# Reshaping a minibinder against a synthase carrier domain

The target was the carrier domain of 3-methylorcinaldehyde synthase from Sarocladium schorii.

Target sequence: QDMIARVKAVMADISGLDISEIKDDSNLADLGIDSLVGMEMTHEIESTLKVELPESEIMSVVDMEGLLQCVAGAL

Starting binder sequence: PSLFAVVKALLRRAEGSPALREKVRMIARVGLENPGLSPEAVERAGLELLEQGDRPPSLAEVRRAIEAANQ

Modelled complex:
Amino acid sequence: QDMIARVKAVMADISGLDISEIKDDSNLADLGIDSLVGMEMTHEIESTLKVELPESEIMSVVDMEGLLQCVAGAL
Amino acid sequence: PSLFAVVKALLRRAEGSPALREKVRMIARVGLENPGLSPEAVERAGLELLEQGDRPPSLAEVRRAIEAANQ
């Protein structure tokens, strides 16, 4: 229901972060999310929220604001 | 196909299996670290490695499989 909380829960599960460490404006690289983790995260978000995230959009995402906008647009 | 698309397809095939998912992570890491290896070779070798079961390969085994597929 809460899209933001669901995305943060997926991120925490994949990356080992505490949900409290993931702010709405966090830079993904600062959270330790590299290319491999990002690919995995994209897959898990797609599966969990039942959305499709276009590669062209997701590959340009660098922070939580961009990620959340991409996910919101795919709903 | 891009490496991103290949890795996503392999992750879908590994759904529900932590061991196969770890195998995909190793495959993806080799592809990311070796841009001279084509995404098509990563896909071909990745599919074969996943079909071999859930035994974890070494990174050397993964690299060799992809290099052979890259020809």

However plausible they seem, the structures and binding effects described here were computed, not measured.

## 1. F4I, R21N and R29M

These swaps were predicted to weaken binding greatly relative to the starting design, which remained the incumbent. Binder F4, in helix 1, had nestled against target M39, T42, E55, I58 and M59. In helix 2, binder R21 had formed a salt bridge with target E44, while binder R29 only grazed target L36. The variant could not be placed reliably, so lost packing and charge pairing were only possible causes.

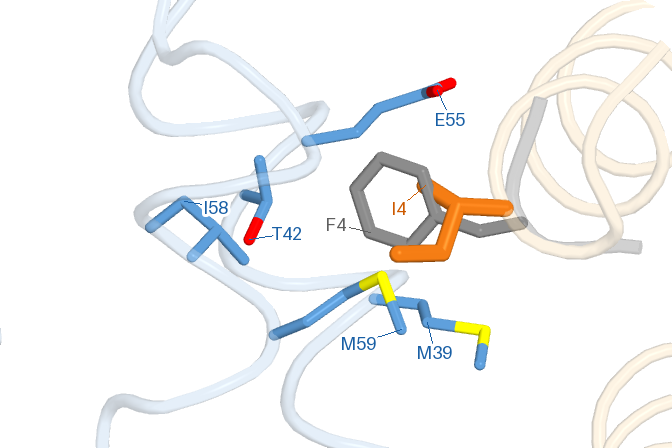
F4I, with the old side chain gray, the new one orange, and target M39, T42, E55, I58 and M59 blue. In every panel, a dashed line is a polar contact in that particular model; the description keeps to bonds found in a majority of the models.

## 2. K8V and R25N

This pair was predicted to impair binding severely. Binder K8 and R25 had formed salt bridges with target E46 and E40, respectively. No dependable complex emerged, but short, neutral replacements presumably could not satisfy those acidic partners.

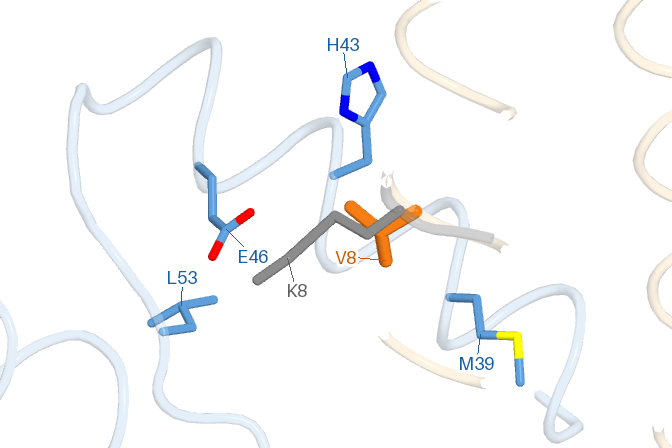
K8V beside target M39, H43, E46 and L53.

## 3. L11Y, R21W and A28E

Binding was predicted to weaken sharply. Binder L11 had rested on target H43, and binder A28 had brushed target L36. Tryptophan removed the charge that paired with target E44, and glutamate may have sat poorly beside a leucine, though the new arrangement remained uncertain.

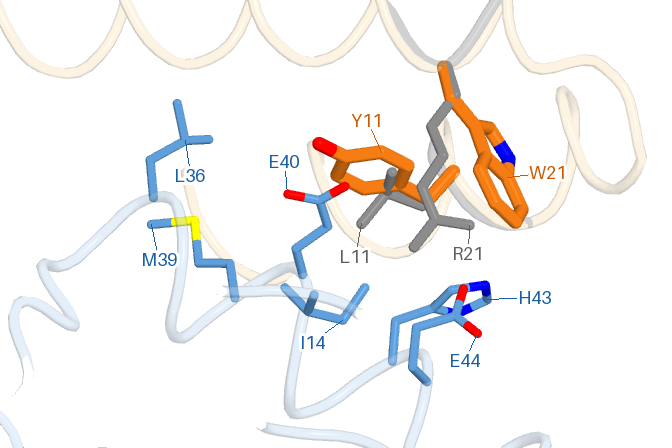
L11Y and R21W laid onto the incumbent's pose, with target M39, E40, H43 and E44.

## 4. S2A, A5H and R21N

The variant was predicted to impair binding greatly and had no trustworthy placement. Binder S2, in a loop, had hydrogen-bonded to target E55, which binder A5 scarcely reached. Losing the serine hydroxyl or the arginine facing target E44 could have contributed.

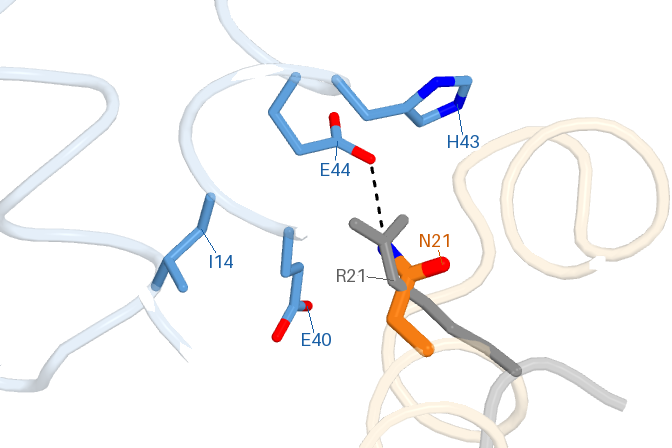
R21N near target I14, E40, H43 and E44.

## 5. L11M, E15N and R25Y

Together, these swaps were predicted to weaken binding substantially. Target H43 had received packing from binder L11 and a hydrogen bond from binder loop residue E15, while target E40 paired with binder R25. Disturbing these neighboring contacts together may have been too much; their replacements could not be modelled reliably.

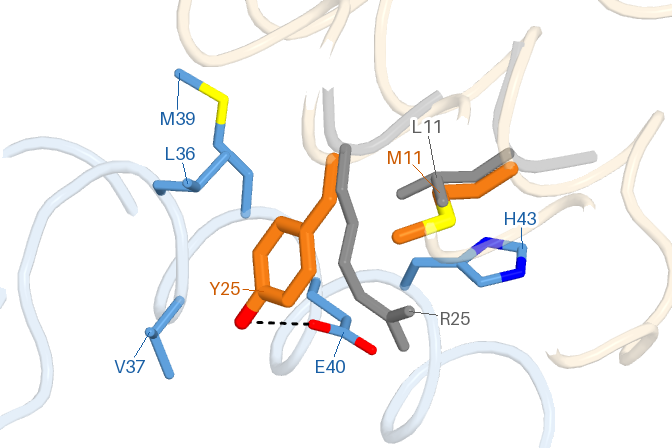
R25Y and L11M with target L36, M39, E40 and H43.

## 6. V7L, R25K and R29M

Here too, binding was predicted to weaken greatly. Binder V7 had lain against target M39, and binder R25 had both packed against and paired with target E40. Lysine kept the charge but lacked arginine's reach, while leucine added bulk. Without a credible complex, neither could be blamed specifically.

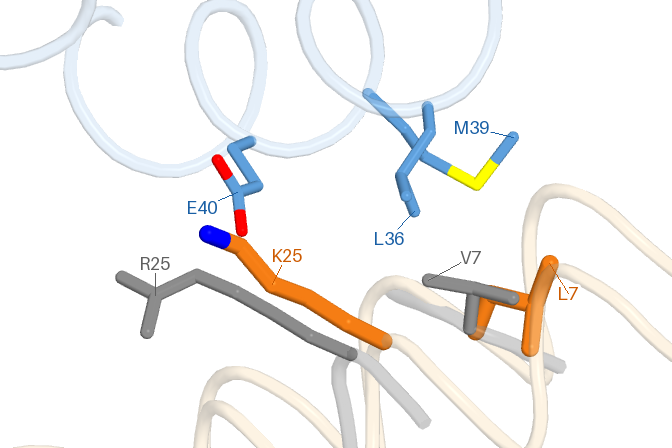
R25K and V7L beside target L36, M39 and E40.

## 7. F4Y and N70L

These swaps were predicted to leave binding about unchanged and were not kept. Binder Y4 retained packing against target T42, E55 and I58 but lost M39 and M59, perhaps because its hydroxyl shifted the ring. Binder R29 gained a salt bridge to target D34 and packing against target L36, possibly compensating. Binder position 70, in helix 4, made no lasting contact either way.

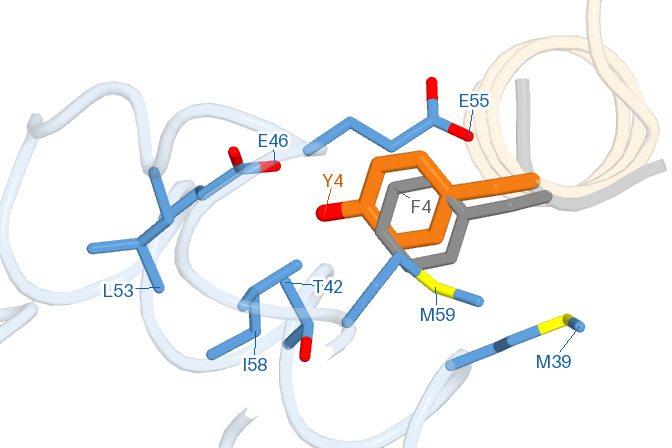
F4Y among target M39, T42, E55, I58 and M59.

## 8. F4Y and L32F

This combination was predicted to impair binding. Binder L32, in helix 2, had fitted against target S35, L36 and M39. Because F4Y had been tolerated in variant 7, suspicion fell on the bulkier ring at position 32, although no reliable structure showed a clash.

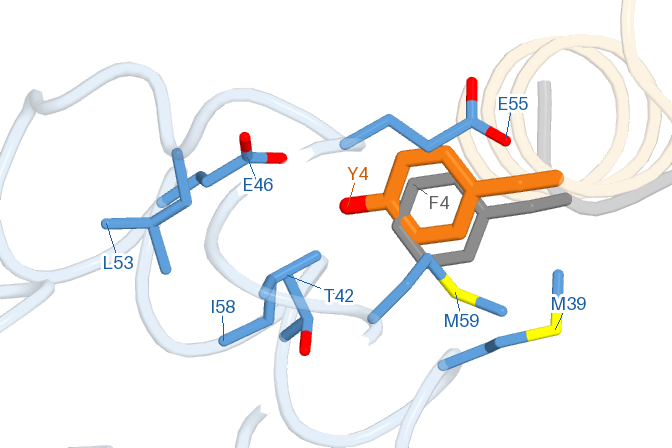
F4Y with target M39, T42, E55, I58 and M59.

## 9. S2R, R21Y and R29F

Binding was predicted to weaken drastically. The swaps removed the serine that hydrogen-bonded to target E55 and the arginine that paired with target E44, and put a ring near target L36. The aromatics may have been poor substitutes for charge, but the variant's placement was unresolved.

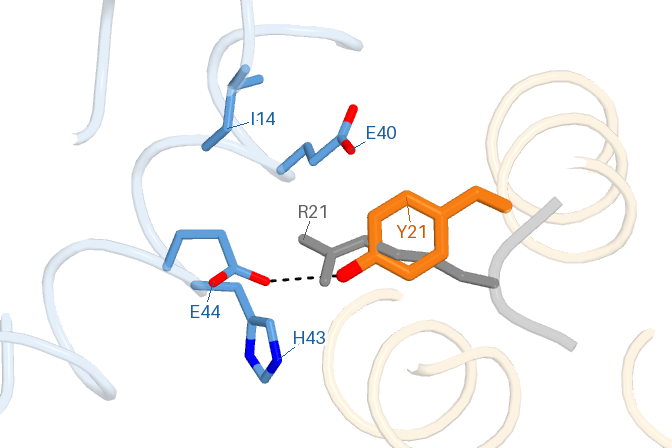
R21Y near target I14, E40, H43 and E44.

## 10. R12H and L32D

The pair was predicted to weaken binding. Binder position 12 remained marginal to the interface, while binder D32 kept target L36 but lost S35 and M39; a carboxylate probably suited this largely nonpolar patch poorly. Binder E15 also lost its hydrogen bond to target H43, and binder R25 its packing against target E40. New packing by binder L11 and R29 apparently did not compensate.

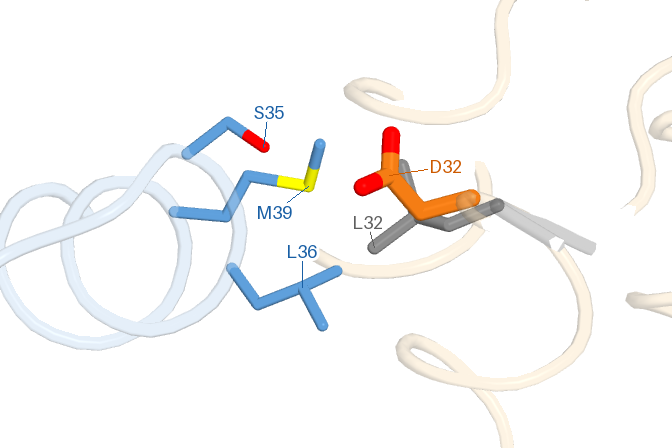
L32D beside target S35, L36 and M39.

## 11. L11V, E15F and L32N

These swaps were predicted to impair binding heavily, with no convincing complex. Near target H43, valine shortened a packing side chain and phenylalanine removed a hydrogen-bonding group. Asparagine made the partner of target L36 and M39 polar. Any of these might have mattered.

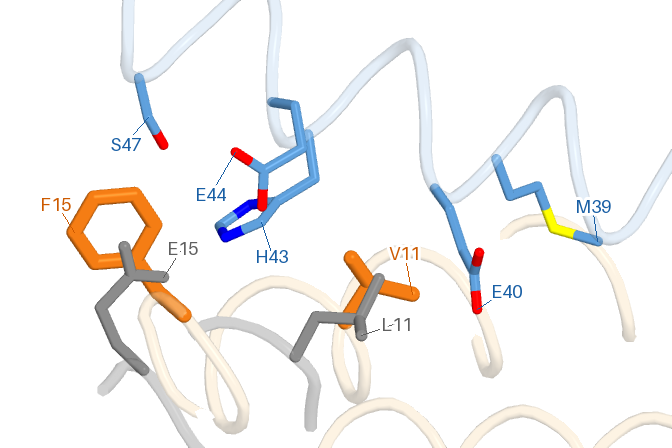
L11V and E15F with target E40, H43, E44 and S47.

## 12. R25L and L32A

The variant was predicted to weaken binding. Binder L25 still leaned on target E40 but could not form the salt bridge, and binder A32 no longer held any steady contact. These losses seemingly outweighed a new salt bridge from binder K8 to target E52 and packing of binder R29 against target L36.

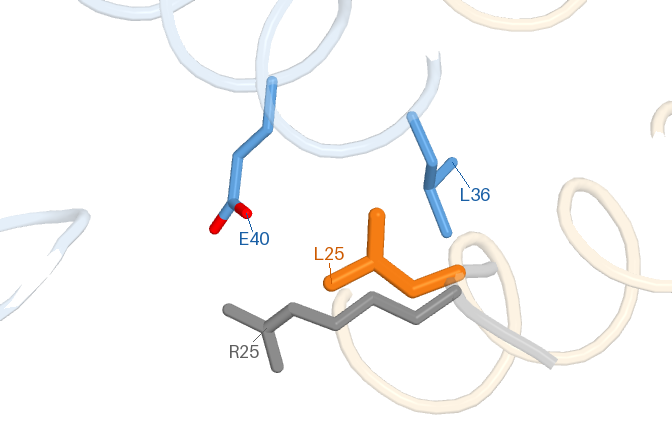
R25L beside target L36 and E40.

## 13. L11F and E48R

This pair was predicted to strengthen binding, and the variant became the incumbent. Binder F11 kept leucine's contact with target H43 and extended onto target E40, although binder R21 lost its salt bridge to target E44. Binder position 48, in helix 3, had no steady contact before or after. The ring's broader surface was therefore the likelier cause, but added positive charge might also have helped against this acidic target.

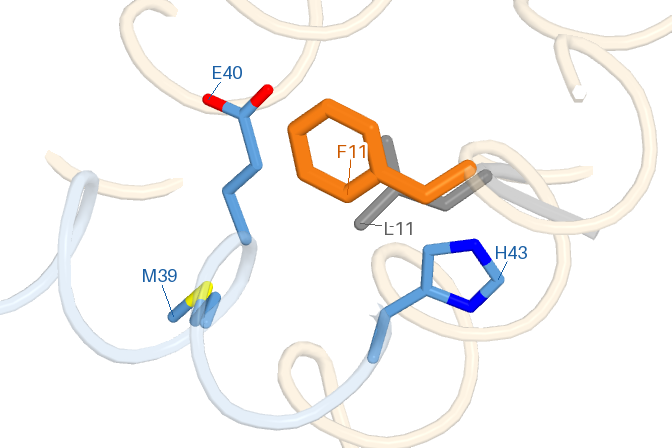
L11F with target M39, E40 and H43.

## 14. K8A, E15L and R21K

Relative to the new incumbent, these swaps were predicted to impair binding severely. Binder A8 lost the salt bridge to target E46, and binder L15 lost the hydrogen bond to target H43, merely skimming it and target S47. Binder K21 restored a salt bridge to target E44, apparently too little to repay those polar losses.

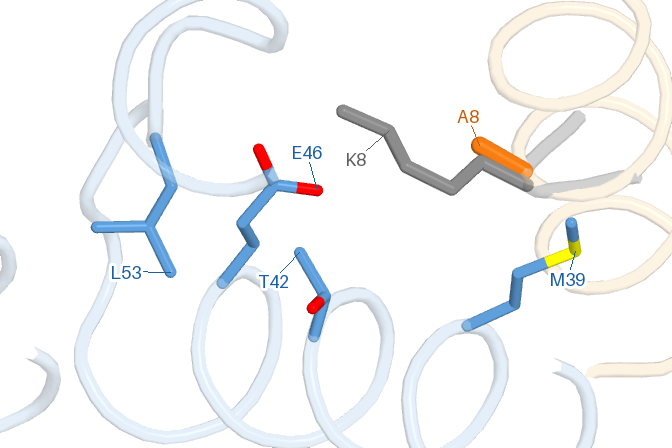
K8A near target M39, T42, E46 and L53.

## 15. F11E, E15W and L32F

Binding was predicted to weaken greatly. An acid replaced the binder ring lying against target E40 and H43, plausibly inviting repulsion. Bulky aromatics also replaced the hydrogen-bonding binder E15 and the well-packed binder L32. The resulting contacts could not be established.

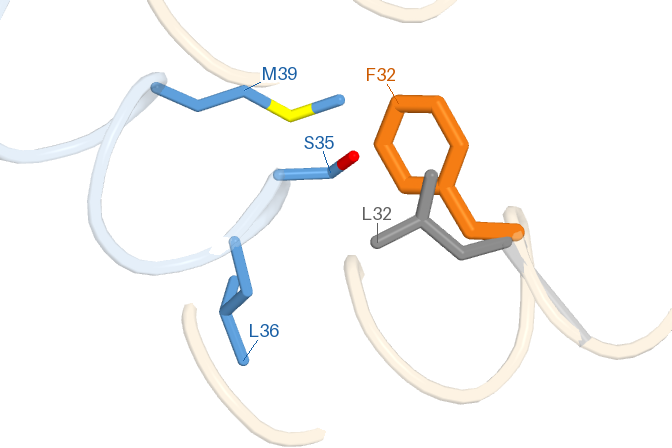
L32F laid onto the incumbent's pose, beside target S35, L36 and M39.

## 16. F4E, F11Y and E15D

This variant was predicted to impair binding. Binder Y11 preserved packing against target E40 and H43, and binder D15 kept the hydrogen bond to that histidine. Binder E4, however, lost target T42, I58 and M59 and brought negative charge close to target E55. It seemed the likeliest cause, despite added packing between binder R29 and target L36.

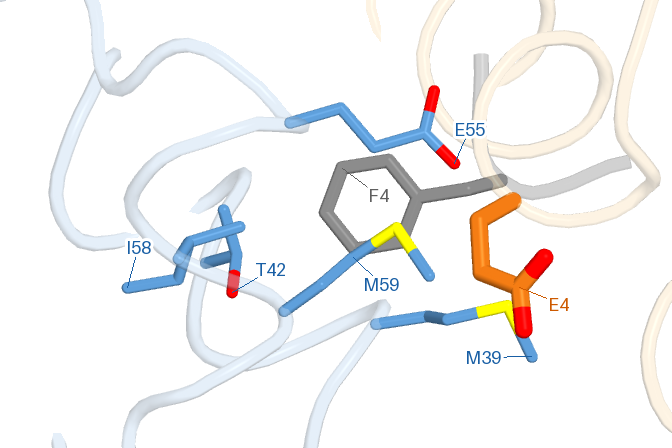
F4E among target M39, T42, E55, I58 and M59.

## 17. R29Q, N34H and N70Q

These swaps were predicted to improve binding and joined L11F and E48R in the incumbent. Binder Q29 gave up a glancing contact with target L36, and neither binder position 34, in a loop, nor position 70 engaged the target steadily before or after. Binder R21 regained its salt bridge to target E44, possibly an indirect benefit. The swapped residues' own contacts did not explain the gain.

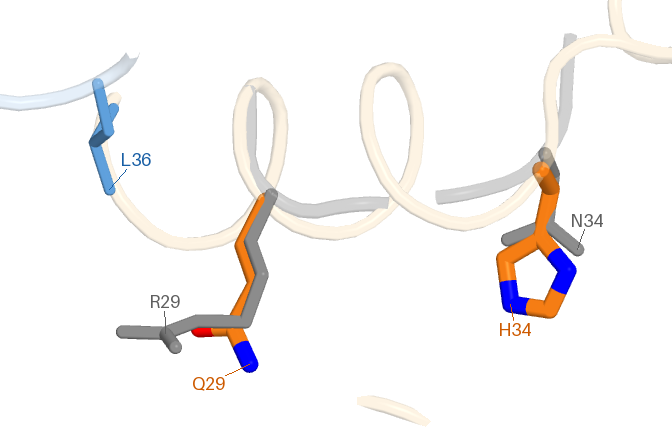
R29Q and N34H, shown with target L36.

## 18. K8H and R12L

The pair was predicted to weaken binding sharply. Binder K8 had packed against target H43 and E46 and formed a salt bridge with the latter. Binder H8 still lay against target H43 but offered target E46 only a hydrogen bond. Binder L12 firmed up a faint contact with target H43, which probably could not offset trading lysine for a mostly neutral histidine.

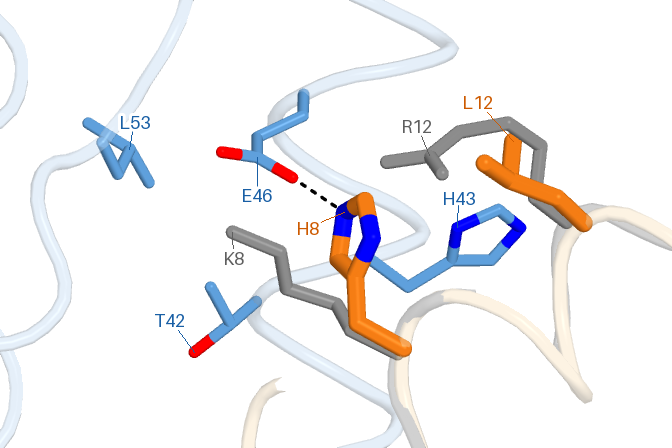
K8H and R12L with target T42, H43, E46 and L53.

## 19. R21P and R25K

These swaps were predicted to impair binding greatly. Binder R21 had bridged to target E40 and E44, with binder R25 also engaging target E40. Proline removed a charge and may have distorted helix 2, while lysine shortened the other side chain. No reliable complex was available to show either effect.

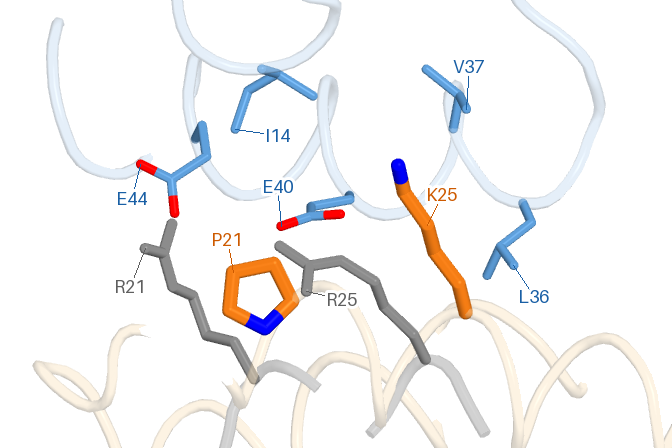
R25K and R21P laid onto the incumbent's pose, near target L36, E40 and E44.

## The resulting design

Variant 17 was the best overall. Its accumulated swaps, L11F, R29Q, N34H, E48R and N70Q, were predicted to strengthen binding greatly over the starting design, and its interface was modelled with confidence.

Final binder sequence: PSLFAVVKALFRRAEGSPALREKVRMIAQVGLEHPGLSPEAVERAGLRLLEQGDRPPSLAEVRRAIEAAQQ

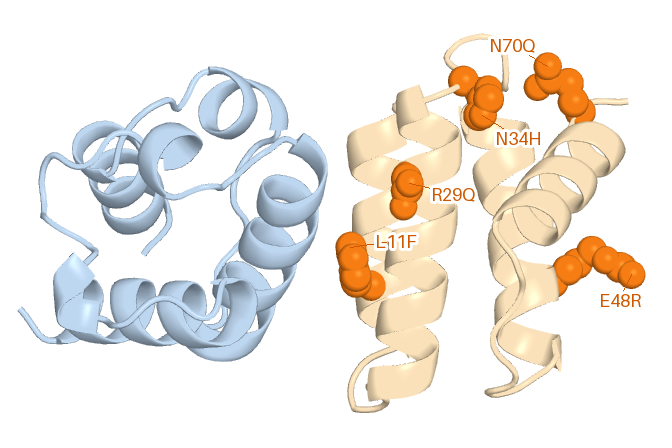
The final complex, with the target pale blue, the binder pale orange, and side chains that differ from the start as orange spheres.

## What this target wanted from a binder

The predictions favored nonpolar packing from binder helices 1 and 2. This meant an aromatic ring at binder position 4 against target M39, T42, E55, I58 and M59, valine at binder position 7 against target M39, phenylalanine at binder position 11 across target E40 and H43, and leucine at binder position 32 against target S35, L36 and M39.

Around that packing, they favored long, positive side chains: binder K8 for target E46, binder R21 for target E40 and E44, and binder R25 for target E40. Hydrogen bonds ran from binder S2 to target E55 and from binder E15 to target H43 and S47. Although that glutamate sat near the like charge of target E44, no variant replacing it came out ahead.

Because swaps always came in groups, these individual preferences remained inferences. With that caution, the predictions argued against acids at binder positions 4 and 11, against small, polar or aromatic replacements for binder L32, and against giving up binder K8, R21 or R25, even when lysine stood in for arginine.